A nanobody against an archaeal MarR-type protein

A tyrosine set among lysines in a loop is the most distinctive residue of this site, which also takes in a neighbouring helical surface. The target is an HTH MarR-type domain-containing protein from Archaea. All structures and binding outcomes here are computed rather than measured.

Target sequence: MLEAVIGILGRSVFPEDKLRDMVTKYKKNPEQYVRGYNLCDGEHAVIDIAKEIGVAGPTLSPILTDWKDRGIIYEVTKTGGKFYRKLYKLEEKHREQSNEDKVPKPTPTSESALAEQPEKTPSIDN

Starting nanobody, numbered sequentially along the chain: QVQLQESGGGLVQAGGSLRLSCAASGTIISTNNSGWYRQAPGKEREFVAAIGRDGYTLYADSVKGRFTISRDNAKNTVYLQMNSLKPEDTAVYYCAVSRSKYTLYEGYDYWGQGTQVTVSS

Predicted starting complex, target first:
């Protein structure tokens, strides 16, 4: 019953186009994150979702925290990691260029998920 | 071509605050995504915060609620306000700007030289 209420209210506050935009905004591979959102079922830990969609855990964790703070997922109390639950499932569609800044791209590797390989990597000593 | 100049680092006691600045030439801050990264001794460089050209912000879990990224487009400058600093925040902090308009957490092409932040216990 709680899940049904959350789904009804979620669709009212975040219609599918709005929710999809929030999930895919500023994502190189937007469908990857739609799949990630749908894996937020209270049963996948953050690291498991990251592996399933092909991103590094450190890239995904701040994104899931951001989604929680914006109200499009909620945290579930469980041992063994952080678990989140979606408001409702997004349709996993073939990608379509919208009028937004997102661009479909090949799935990034884990090293590319943390935009951190600059030419000027300074020493970390003091 | 892009020049990023960081300032505002230093030594501060735990619980204290610092504000980092990253000034850039031209309009690079107002037209691109900007971010802050840090690298502590013996660790990989890690994401801290980002701000998109439309003002959308994203924070690492470890700094959310304590750090605030902002910008001043007229001064072509991005800021990182760091409050409630902890010894584990000790690192060299880097400003970064992306040529890509599509992501906040990857694809940064321009980097500053870094500014040291040291938080004493």
């Amino acid at each position: 019953m709680l899940e049904a209420v959350i789904g009804i209210l979620g669709r009212s506050v975040f219609p599918e186009d709005k929710l999809r935009d929030m999930v895919t905004k500023y994502k190189k591979n937007p469908e990857q994150y739609v799949r990630g959102y749908n894996l937020c079922d209270g049963e996948h830990a953050v690291i498991d979702i990251a592996k399933e969609i092909g991103v590094a855990g450190p890239t995904l964790s701040p994104i899931l925290t951001d989604w929680k703070d914006r109200g499009i997922i909620y945290e579930v109390t469980k041992t063994g990691g952080k678990f989140y639950r979606k408001l409702y499932k997004l349709e996993e569609k073939h990608r379509e260029q919208s009028n937004e800044d997102k661009v479909p791209k090949p799935t990034p590797t884990s090293e590319s998920a943390l935009a951190e390989q600059p030419e000027k990597t300074p020493s970390i000593d003091n | 071509q892009v020049q990023l100049q960081e300032s505002g680092g230093g030594l501060v006691q735990a619980g204290g605050s610092l504000r980092l600045s990253c000034a850039a030439s031209g309009t690079i801050i107002s037209t691109n995504n900007s971010g802050w990264y840090r690298q502590a001794p013996g660790k990989e460089r890690e994401f801290v915060a980002a701000i998109g050209r439309d003002g959308y912000t994203l924070y690492a879990d470890s700094v959310k609620g304590r750090f605030t990224i902002s910008r001043d487009n007229a001064k072509n400058t991005v800021y990182l306000q760091m409050n409630s600093l902890k010894p584990e925040d000790t690192a060299v902090y880097y400003c970064a700007v992306s040529r890509s308009k599509y992501t906040l957490y990857e694809g940064y092409d321009y980097w500053g030289q870094g500014t040291q932040v040291t938080v004493s216990s």

That tyrosine is the target's Tyr26, and the starting nanobody surrounds it with Asn33 from CDR1, Asp54 and Tyr56 from CDR2, and Leu104 from CDR3. Asp54 also forms a salt bridge with target Lys25, while Tyr56 hydrogen-bonds to target Asp66 and Arg70. The nanobody's Leu58 and framework residues Asp61 and Lys64 lie along the helical surface. Each candidate is made from the best design so far, the reference, and compared with it.

Ile28→Thr + Tyr105→Val is predicted to be beneficial and becomes the reference. Position 28, in CDR1, makes no lasting target contact with either side chain. In CDR3, valine gives up the tyrosine's hydrogen bond to target Tyr33 but still rests against Thr59 and Ile63. The nanobody shifts, bringing its Phe47 onto target Pro62 and its Glu106 into a hydrogen bond with target Thr59. A smaller residue at 105 may seat better, though neither mutation is isolated.

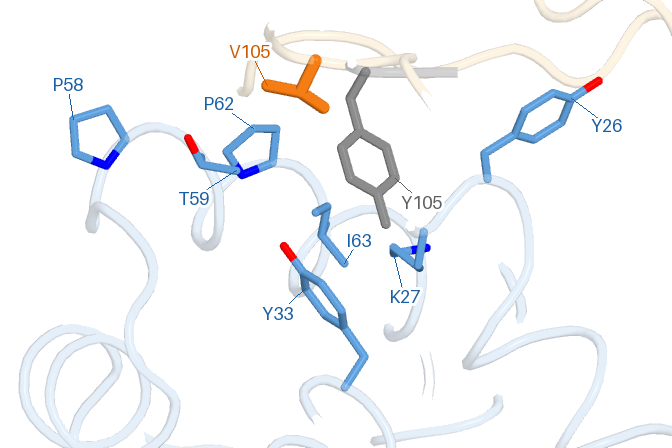
Tyr105→Val, with the old side chain gray, the new one orange, and target residues including Tyr33, Thr59 and Ile63 blue. Here and below, any dashes link polar atoms that lie close in one sampled model; the description keeps to bonds found in a majority of the models.

Asn33→Ser + Arg53→Leu is predicted to be neutral, so the reference stands. Serine only grazes target Tyr26, where asparagine packed, and a shift in pose sheds some contacts elsewhere. Position 53 hydrogen-bonds to Tyr26 through its backbone, which may explain why leucine can stand in for arginine.

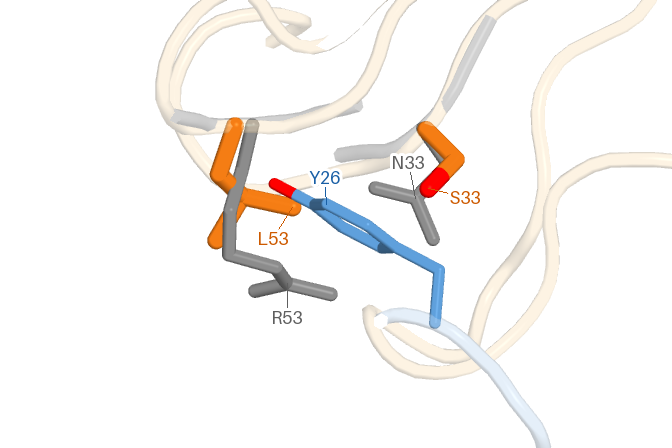
Asn33→Ser + Arg53→Leu beside target Tyr26, with the old binder superposed on the new pose.

Tyr102→Asn + Val105→Gln is predicted to boost binding greatly, and both mutations are carried forward. Tyr102 lay against target Lys27 and Lys28, whereas asparagine makes a main-chain hydrogen bond with Lys27. Gln105 leaves target Ile63 but stays against Thr59 and hydrogen-bonds to its backbone, which a valine side chain cannot do. As the pose adjusts, the nanobody's Leu58 replaces Phe47 on target Pro62. The amides plausibly suit this polar surface, but the credit belongs to the pair.

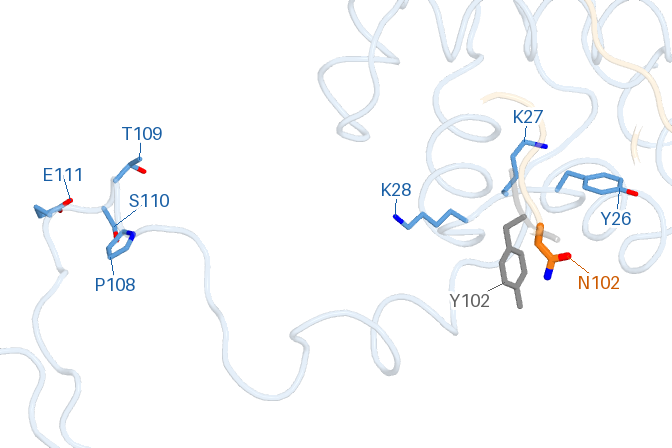
Tyr102→Asn, with target residues including Tyr26, Lys27 and Lys28.

With Gly52→Ile, predicted affinity decreases sharply. This CDR2 glycine just brushes target Tyr26. Isoleucine finds no stable contact, and the nanobody docks differently, suggesting that the original arrangement has no room for a branched side chain.

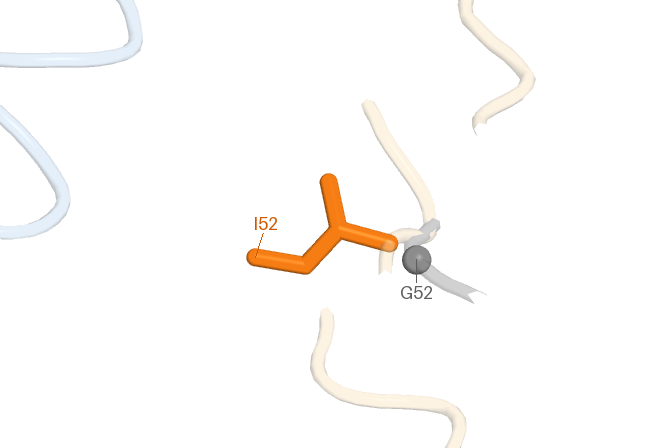
Gly52→Ile, with the old binder superposed on the new pose and no target residue near enough to draw.

Asn33→Val + Tyr56→Glu is predicted to be strongly deleterious. Both original residues packed against target Tyr26, and Tyr56 also hydrogen-bonded to Asp66 and Arg70. The candidate cannot be placed reliably, so its contacts are unknown. Trading an aromatic ring for a negative charge near target Asp66 is a plausible cost, though valine may contribute.

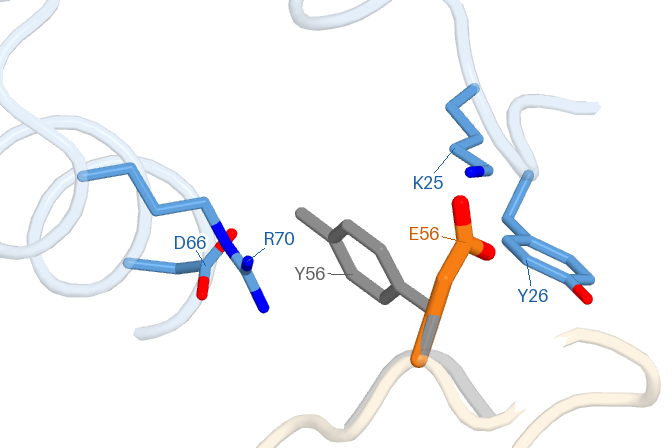
Tyr56→Glu overlaid on the earlier pose, with target Lys25, Tyr26, Asp66 and Arg70.

Asn33→Ile + Leu104→Arg is far inferior by the score. It replaces residues that leaned on target Tyr26, and no dependable binding mode emerges. Branching at 33 could disturb that packing, as could a positive charge at 104 near the target's lysines.

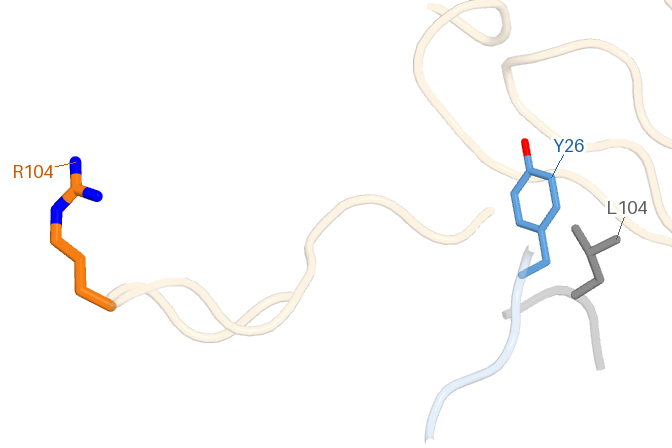
Leu104→Arg overlaid on the earlier pose, beside target Tyr26.

Ile29→Val + Gln105→Tyr is predicted to impair binding severely. Position 29 has no persistent target contact before or after. Tyrosine at 105 lies on target Ile63 in a shifted pose, without glutamine's packing and hydrogen bond at Thr59. That loss is the visible suspect, although an indirect effect of Val29 remains possible.

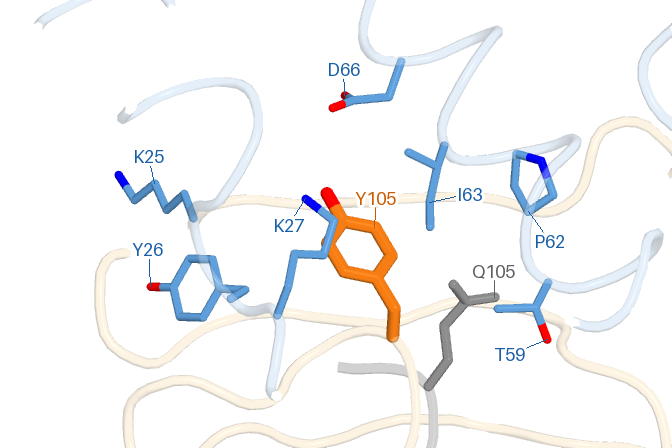
Gln105→Tyr, with target residues including Thr59, Pro62 and Ile63.

With Arg99→Gln, predicted affinity increases, and this candidate becomes the reference. Neither side chain at this CDR3 position steadily touches the target. The pose moves, and the nanobody's Asn102 exchanges its main-chain bond with target Lys27 for packing against Tyr26. The contacts do not really explain the gain; altered loop shape or less positive charge near a lysine-rich site are possibilities.

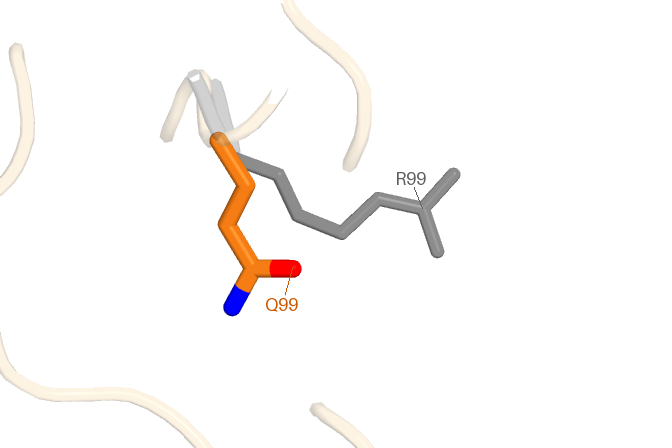
Arg99→Gln, with no target residue near enough to draw.

Gly52→Ala is predicted to diminish binding. Alanine packs against target Tyr26, which glycine only skimmed, but the nanobody loses Asn33's packing and the backbone hydrogen bonds from Arg53 and Asp54 to that same residue. Even a methyl group seems to hold the tyrosine away from its other partners.

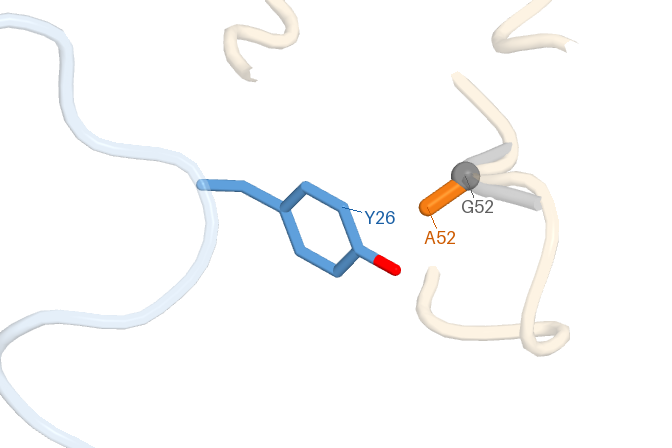
Gly52→Ala beside target Tyr26, with the old binder superposed on the new pose.

Asn102→Ile is predicted to be highly deleterious. The residue leaves target Tyr26, packs against Lys28 and regains the main-chain bond with Lys27. Elsewhere, the nanobody's Asn33 comes off target Tyr26 and its Leu58 off target Pro62. A branched hydrophobe apparently fits less well than a small amide, and the Lys27 bond does not compensate.

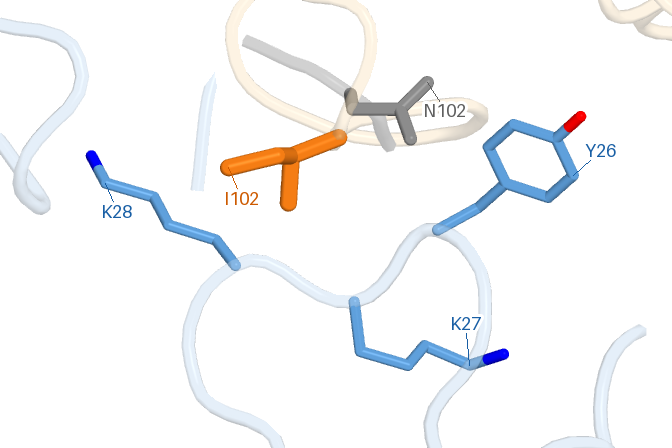
Asn102→Ile with target Tyr26, Lys27 and Lys28, the old binder superposed on the new pose.

For Thr57→Ile + Gln105→Tyr, predicted affinity decreases steeply. Position 57 keeps its backbone hydrogen bond to target Arg70. Tyr105 abandons target Thr59 for Tyr26, Lys27 and Ile63, and the shifted nanobody loses contacts including Asp54's backbone bond to Tyr26. This echoes the earlier Gln105→Tyr result, though again a second mutation clouds the attribution.

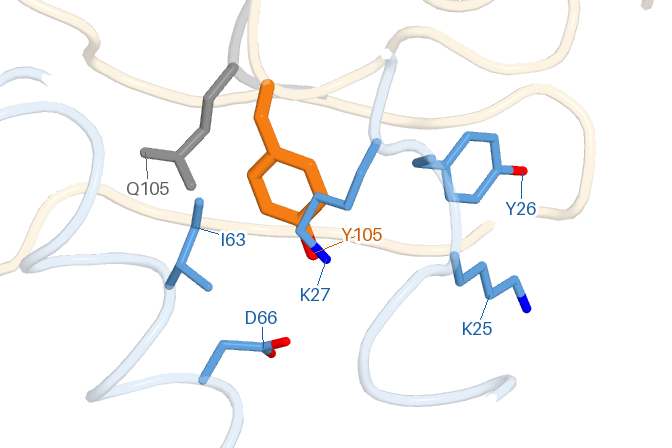
Gln105→Tyr near target Tyr26, Lys27 and Ile63, with the old binder superposed on the new pose.

Tyr56→Phe is inferior by the score. The ring still sits against target Lys25, Tyr26 and Arg70, but the hydrogen bonds to Asp66 and Arg70 disappear, along with packing on Asp66. The nanobody's Lys64 also loses its salt bridge to that aspartate. Since only the hydroxyl is removed, it probably helps tie CDR2 to the target helix.

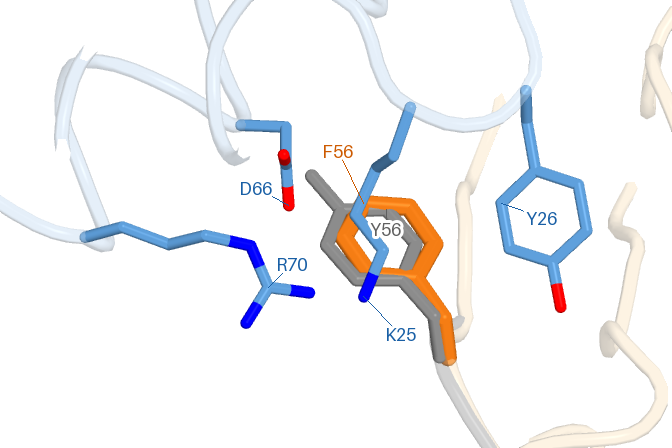
Tyr56→Phe among target Lys25, Tyr26, Asp66 and Arg70.

Gly52→Ala + Leu104→Glu is predicted to diminish binding greatly. Both positions bordered target Tyr26, and the candidate has no trustworthy pose. Alanine alone was less costly, which suggests that a carboxylate is a poor substitute for leucine against the ring.

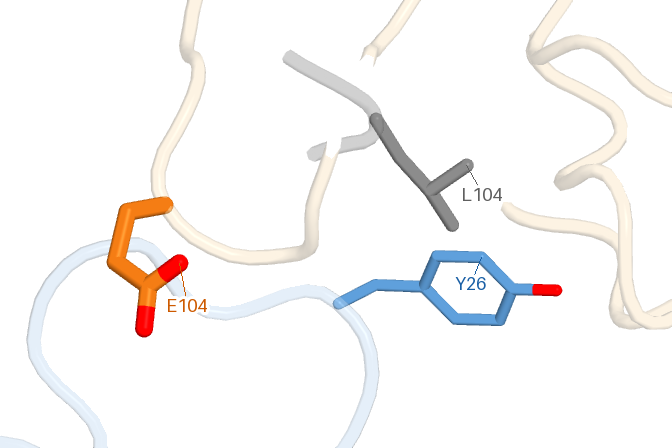
Leu104→Glu overlaid on the earlier pose, beside target Tyr26.

Leu58→Gln + Tyr59→Thr is markedly inferior by the score. Leu58 covered target Pro62, Ile63 and Asp66, while the nanobody's Tyr59 hardly reached Pro62. The new complex is too uncertain to read. A polar side chain may suit the proline and isoleucine patch poorly, but losing Tyr59 could also unsettle the nanobody itself.

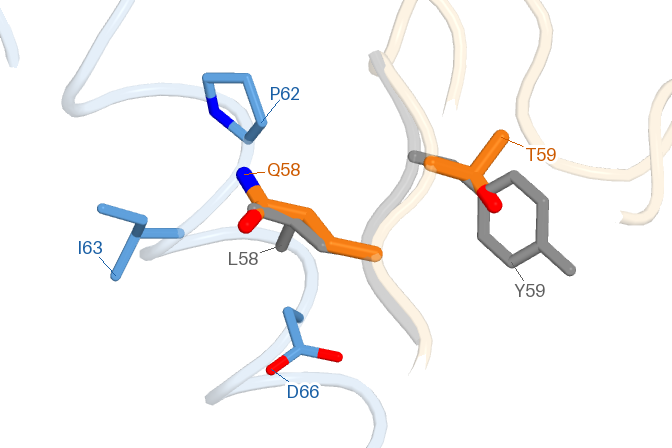
Leu58→Gln + Tyr59→Thr overlaid on the earlier pose, with target Pro62, Ile63 and Asp66.

Asn33→Met + Gln105→Leu is predicted to impair binding heavily. Methionine preserves contact with target Tyr26, while leucine trades Thr59 for Ile63. In the shifted pose, target Tyr26 loses Asp54's backbone bond and Asn102's packing. Leucine's side chain cannot hydrogen-bond, so the result fits a preference for glutamine at 105, without clearing methionine.

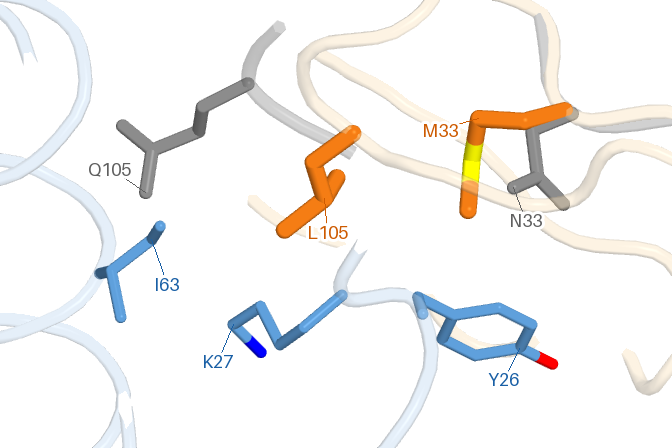
Asn33→Met + Gln105→Leu with target Tyr26, Lys27 and Ile63, the old binder superposed on the new pose.

Gly52→Asp brings a large decrease in predicted affinity. Where glycine lightly touched target Tyr26, aspartate adds both bulk and charge, and no convincing pose is found. Taken with isoleucine and alanine, this points to a lack of space.

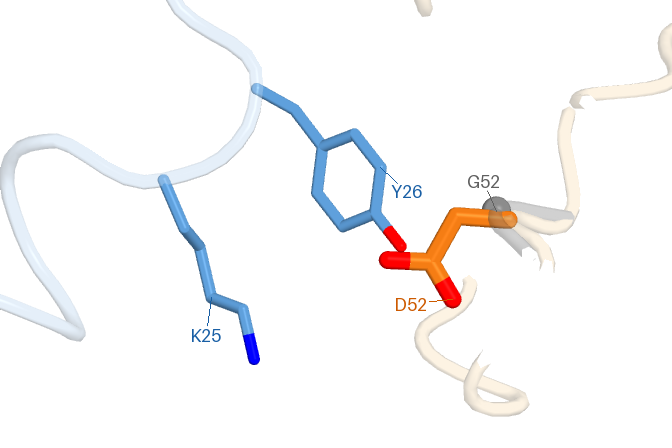
Gly52→Asp overlaid on the earlier pose, with target Lys25 and Tyr26.

Tyr56→Phe + Thr103→Ser is predicted to be very deleterious. Phenylalanine again forfeits the hydrogen bonds to target Asp66 and Arg70. Serine loses threonine's packing on target Lys28 and merely skims Tyr26, while the nanobody's Asn102 swaps Tyr26 for the main-chain bond with Lys27. The drop exceeds that for Tyr56→Phe alone, so threonine's methyl group may help position CDR3.

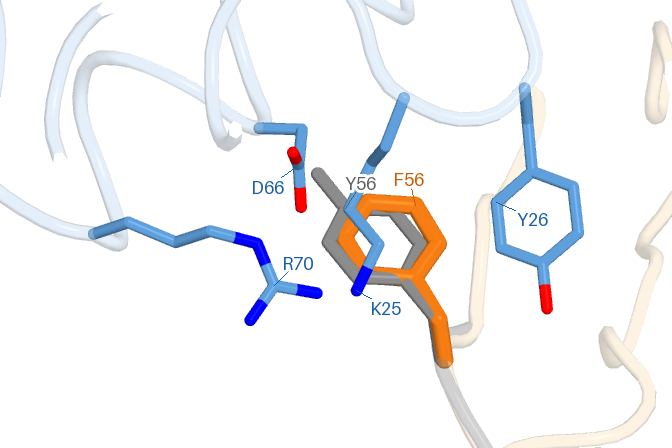
Tyr56→Phe with target Lys25, Tyr26, Asp66 and Arg70.

The best design overall is the reference established by Arg99→Gln. Relative to the start it carries Ile28→Thr + Arg99→Gln + Tyr102→Asn + Tyr105→Gln, and it is far superior by the score, with a confidently modelled interface.

Final sequence: QVQLQESGGGLVQAGGSLRLSCAASGTTISTNNSGWYRQAPGKEREFVAAIGRDGYTLYADSVKGRFTISRDNAKNTVYLQMNSLKPEDTAVYYCAVSQSKNTLQEGYDYWGQGTQVTVSS

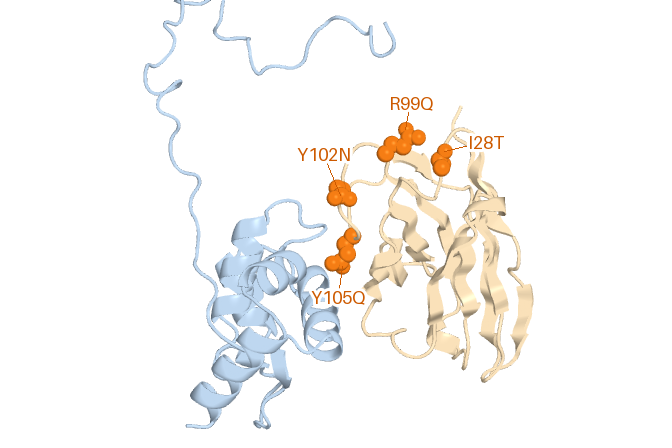
The whole final complex, with the target pale blue, the nanobody pale orange and side chains that differ from the start as orange spheres.

The predictions favor a binder that closely encloses target Tyr26. Here that means Asn33, Asp54, Asn102 and a hydrophobic Leu104 around the ring, with glycine at 52 apparently leaving room for the backbone bonds from positions 53 and 54. On the flanks, Asp54 pairs with target Lys25 and Thr103 rests on target Lys28. Position 56 is best as tyrosine, which offers both a ring for packing and hydrogen bonds to target Asp66 and Arg70.

Along the helical surface, the favored design puts a hydrophobic Leu58 on target Pro62 and Ile63, and a hydrogen-bonding Gln105 at target Thr59. The evidence for binder positions 33, 58, 103, 104 and 105 comes only from paired mutations. Framework Asp61 bonds to target Ser61 and Thr65, and Lys64 pairs with target Asp66 and Asp69, though neither framework residue was varied. Away from the interface, glutamine is preferred to arginine at 99. The predictions argue against adding a side chain at 52, removing the hydroxyl at 56 or placing isoleucine at 102, and more tentatively against charge at 104, polarity at 58 and bulky hydrophobes at 105.